Minibinder designs against a Planctomycetota anti-sigma factor antagonist

Target, the anti-sigma factor antagonist: MVDIRQLGDVSLVEFNTGSICDMAAIDTISKQLKKYIADNNPRKLIIDFSQVKFFTSQTLGLLLDIWRKLQSAGGEIVISGINPQLHRVFKITNLDKIFKFFPDSDAAAKSFEK

Starting binder: SEEEEEKFMLFYSIYEIFKDFAYKYGGIPEELEERFDKAEEEGDVEAFEKALDELEEFIKKLLQQ

Nothing was measured experimentally; all structures and binding effects were computational predictions.

Design 1. F11K+I17F was a predicted loss for binding against the starting binder, which remained the template. In the binder's first helix, F11 had rested against target Q85, and I17 against target F55, T56 and V89. The mutant could not be placed reliably on the target. A rigid ring may have been too bulky at position 17, but neither mutation was tested alone.

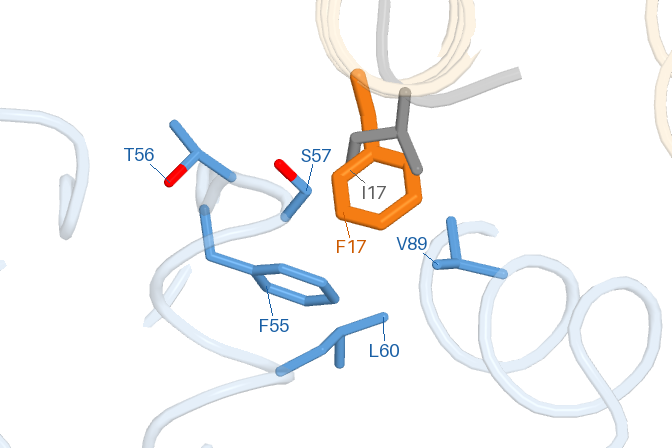
I17F near target F55, T56 and V89, with the old side chain gray, the new one orange and target residues blue. Throughout, dashed lines are the polar contacts of just the one model drawn; only those that persist from model to model count as bonds in the text.

Design 2. According to the prediction, E49Q made the binder no better or worse at holding the target, and it was not kept. E49, in the third helix, had only grazed target Q85, and the glutamine made no lasting contact. This peripheral charge appeared to matter little.

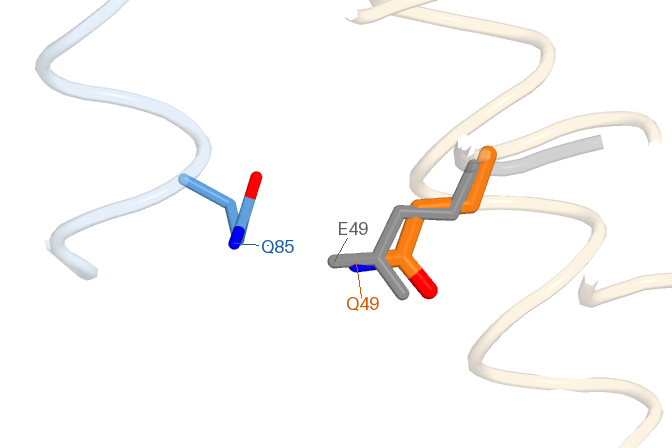
E49Q near target Q85.

Design 3. S13N+I17L gave a tighter predicted binder and became the template. Like the serine, N13 lay against target F54, but its longer side chain also formed a hydrogen bond to the backbone of target F55. L17 kept the contacts with target F55, T56 and V89 and added S57, while binder F18 gained contact with target R88. Either mutation could have supplied the benefit.

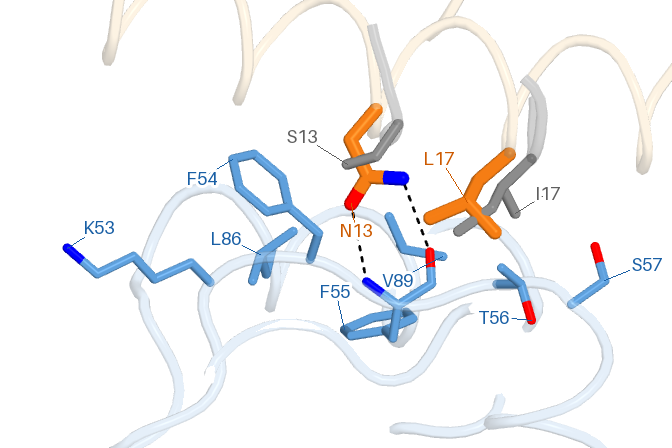
S13N+I17L beside target F54, F55, T56, S57 and V89.

Design 4. L10M+L52M was a large loss for computed binding and was dropped. L10, in the first helix, had touched target Q85 and L86, and L52, in the third, had leaned on target R88. No dependable complex emerged for the mutant. Flexible methionines may have fitted less snugly than the branched leucines, but the loss could not be assigned to either site.

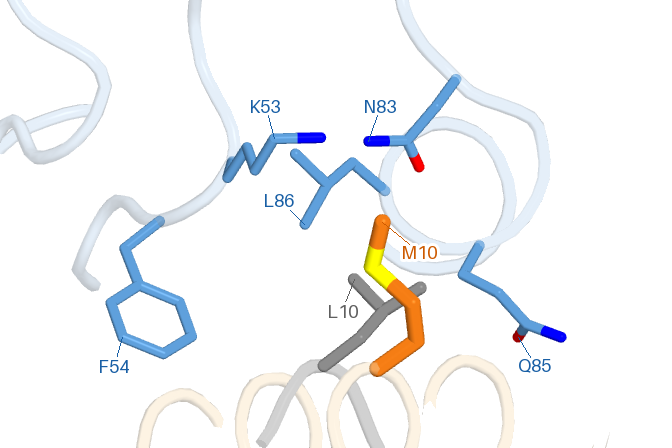
L10M near target F54, Q85 and L86.

Design 5. In the prediction, F18M+D20E made the binder worse at holding the target, so the template stood. The F18 ring in the first helix had covered target R88, V89 and I92, whereas methionine only brushed R88 and I92. On the same helix, the longer E20 turned a marginal contact with target S57 into a hydrogen bond. The lost packing probably outweighed that bond.

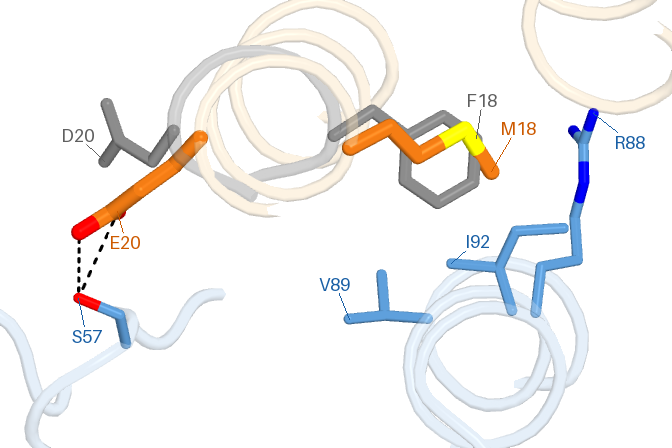
F18M+D20E with target S57, R88, V89 and I92.

Design 6. With F18H, the binder was predicted to be about as tight as the template, which kept F18. Histidine stayed against target V89 and I92 but no longer reached R88. Elsewhere, binder I14 gained contact with target L86, and binder E56 with target I92. A smaller, more polar ring seemed able to do much of phenylalanine's job.

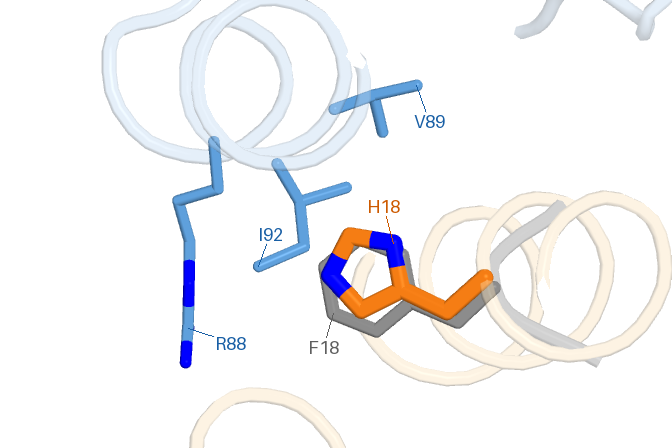
F18H beside target R88, V89 and I92.

Design 7. N13D was a large predicted loss for binding and was discarded. N13 had lain against target F54 and bonded to the F55 backbone; the mutant had no reliable placement. Aspartate is nearly the same shape as asparagine, but is charged and lacks the amide's hydrogen bond donor. The site therefore probably needed a donor, or tolerated a partly buried negative charge poorly.

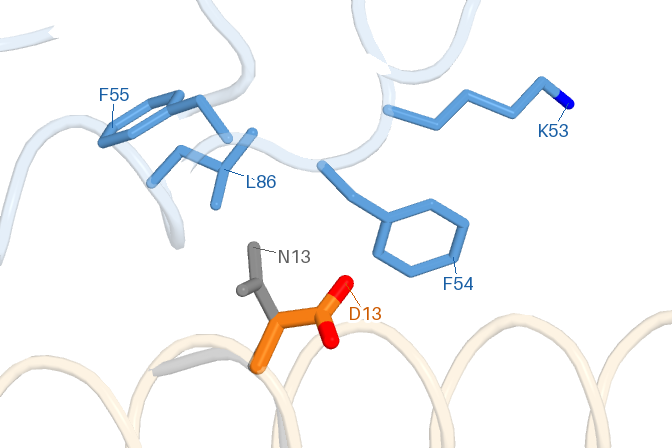
N13D laid onto the template's pose, near target K53, F54, F55 and L86.

Design 8. By the prediction, D20E alone left the binder's hold on the target about the same, and it was not adopted. Glutamate again formed a hydrogen bond to target S57, which aspartate had scarcely reached. Competition from water may have left that bond worth little. The result pointed to F18M as the likely cause of the loss in design 5.

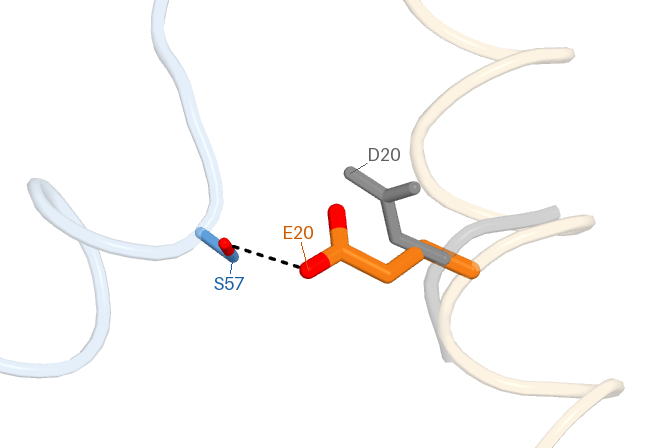
D20E beside target S57.

Design 9. E56L produced a far looser predicted binder than the template and was set aside. E56, in the binder's third helix, had formed a salt bridge with target R88, and without it no trustworthy bound arrangement was found. Leucine cannot pair with arginine's positive charge, which suggested that this bridge was an important anchor.

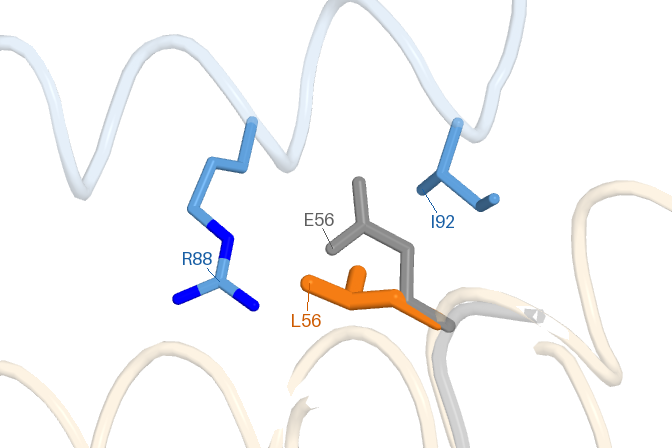
E56L laid onto the template's pose, near target R88 and I92.

Design 10. L10M+V45L+L63K was a gain for predicted binding, and all three mutations entered the template. Near the end of the third helix, L63 had only skimmed target I92; lysine formed hydrogen bonds to target N94 and the backbone of K91 and I92. M10 kept target Q85 but lost L86, and position 45 made no steady contact before or after. Binder F21 and E56 also gained contact with target I92. Lysine suits the free carbonyls at the end of a target helix, making it a plausible contributor, although it was not isolated. L10M, also present in design 4, was evidently tolerable in this combination.

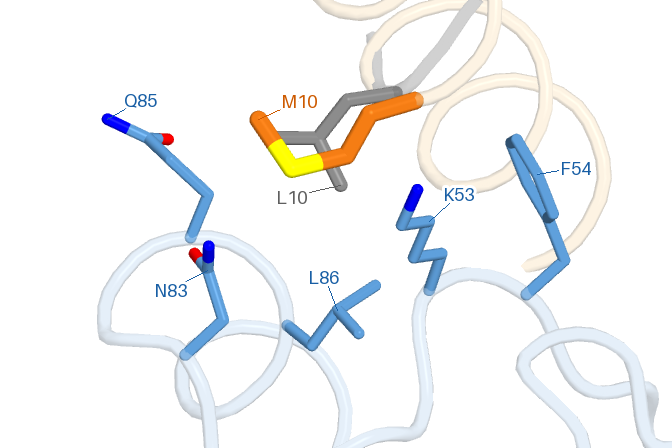
L10M with target F54, N83, Q85 and L86.

Design 11. According to the prediction, F18L+K63F made the binder far worse at holding the target, and neither mutation was kept. The pair removed both the ring lying on target R88, V89 and I92 and the amine bonding to target K91, I92 and N94. The mutant could not be positioned with confidence, and either removal might have been responsible.

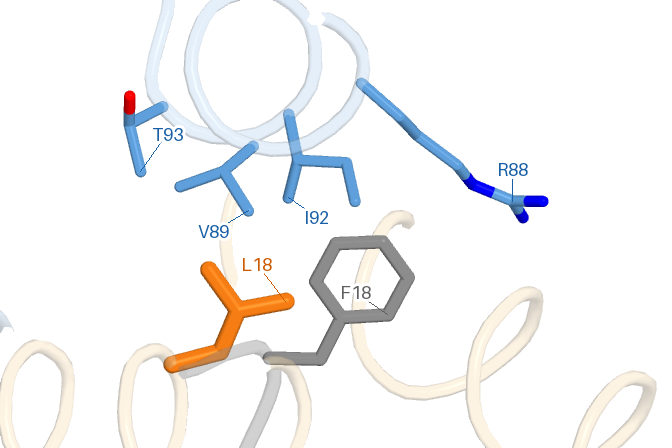
F18L near target R88, V89, I92 and T93.

Design 12. L17N yielded a binder modelled as tighter than the template, which it replaced. Leucine had simply packed against target F55, T56, S57 and V89. Asparagine still fitted against F55, T56 and V89, and added hydrogen bonds to the backbone of F55 and S57. Its amide, similar in size to leucine's side chain, probably satisfied polar groups in this target loop that a hydrocarbon could only cover.

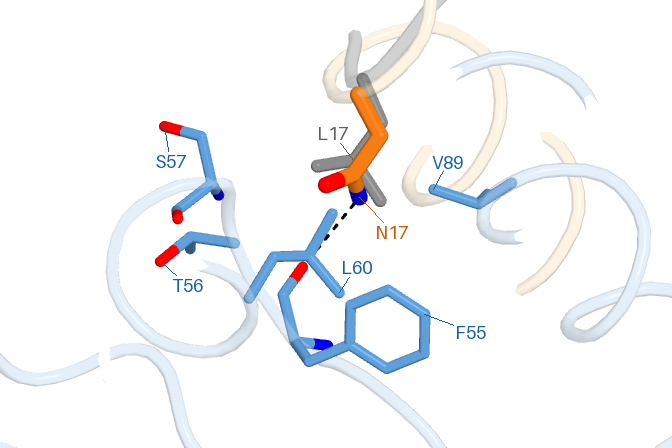
L17N beside target F55, T56, S57 and V89.

Design 13. E6W+F21Y was a loss for computed binding and was not carried forward. Early in the first helix, E6W exchanged a salt bridge with target K53 for contact with target F54. Farther along, Y21 touched target I92 and T93 just as phenylalanine had. The missing charge pair was one possible cause, and a poorly accommodated tyrosine hydroxyl was another.

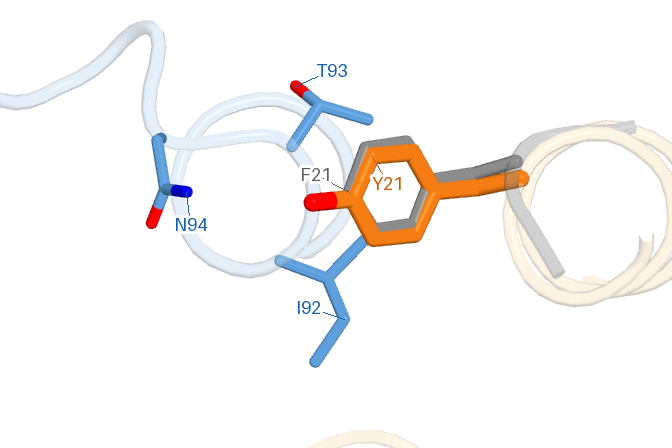
F21Y near target I92, T93 and N94.

Design 14. F11Y+K63M weakened the binder's predicted hold on the target, leaving the template unchanged. Y11 preserved the contact with target Q85. M63 lost the lysine's hydrogen bonds to target N94 and the I92 backbone and hardly reached either residue, while binder F21 lost its contact with I92. These changes made K63M the likelier cause, though the mutations were not separated.

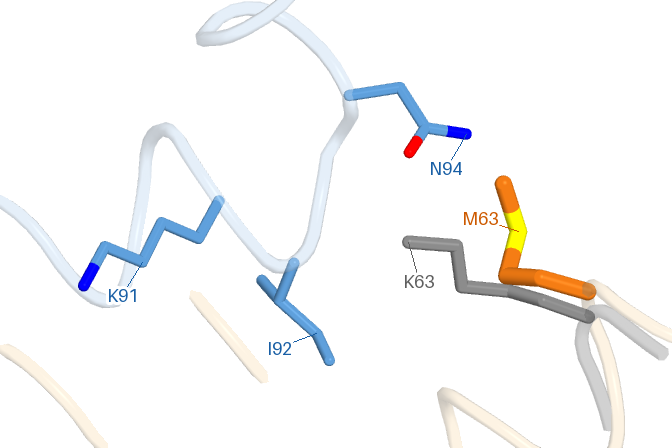
K63M near target K91, I92 and N94.

Design 15. With N13Y+F18W, the binder was predicted to be far looser than the template, and the pair was rejected. Y13 spread over target C21, F54 and T56 but lost the hydrogen bond to the F55 backbone. W18 retained target R88, V89 and I92. Binder E6 and M10 gained contact with target F54, while binder N17 shifted its packing from target F55 to S57. The larger rings may have disturbed the fit along the loop, at a cost the added contacts did not repay.

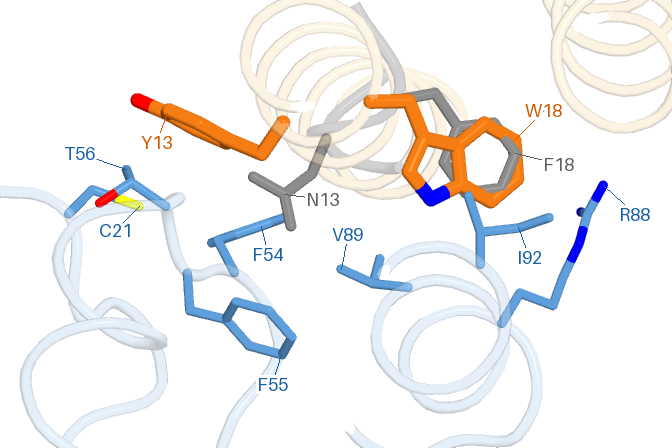
N13Y+F18W among target C21, F54, T56, R88, V89 and I92.

Design 16. D53N+K60E was a predicted gain for binding and became the template. In the binder's third helix, N53 replaced a salt bridge to target R88 with a hydrogen bond, and E60 lay against target I92 as lysine had. These contacts did not explain the gain. A negative charge at position 60 may have better suited the positive target K91 nearby.

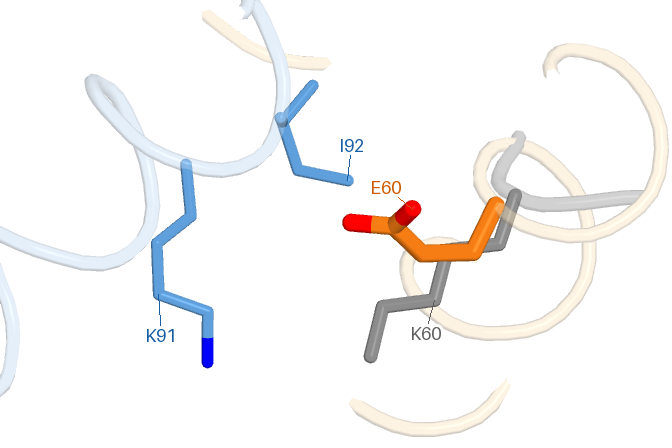
K60E beside target K91 and I92.

Design 16 was the best overall, with a confidently modelled interface and far better predicted binding than the start. It carried L10M+S13N+I17N+V45L+D53N+K60E+L63K.

Final binder: SEEEEEKFMMFYNIYENFKDFAYKYGGIPEELEERFDKAEEEGDLEAFEKALNELEEFIEKLKQQ

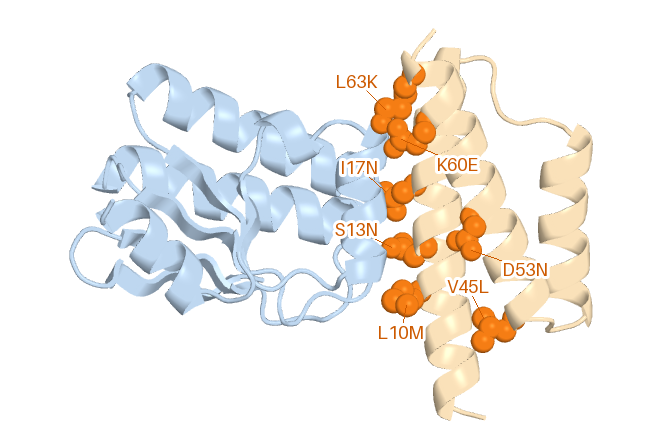
The final complex, with the target pale blue, the binder pale orange and side chains that differ from the start as orange spheres.

The predictions favored a binder that combined nonpolar packing with hydrogen bonds to the target's backbone. Along the target's F54 to S57 loop, they favored compact, neutral amides at binder positions 13 and 17. Binder M9, M10, F11, I14, F18, F21 and I59 covered target F54 and the helical surface from Q85 to T93, with phenylalanine or histidine serving at 18. On the third helix, the preferred design paired glutamate at 56 with target R88 and placed lysine at 63 against target K91, I92 and N94; N53 and E60 were favored as a pair.

The clearest changes to avoid were aspartate at binder position 13 and leucine at 56. With less certainty, because the mutations came in pairs, the predictions also disfavored bulky rings at 13 and 17, methionine, leucine or tryptophan at 18, and nonpolar replacements for binder E6 or K63.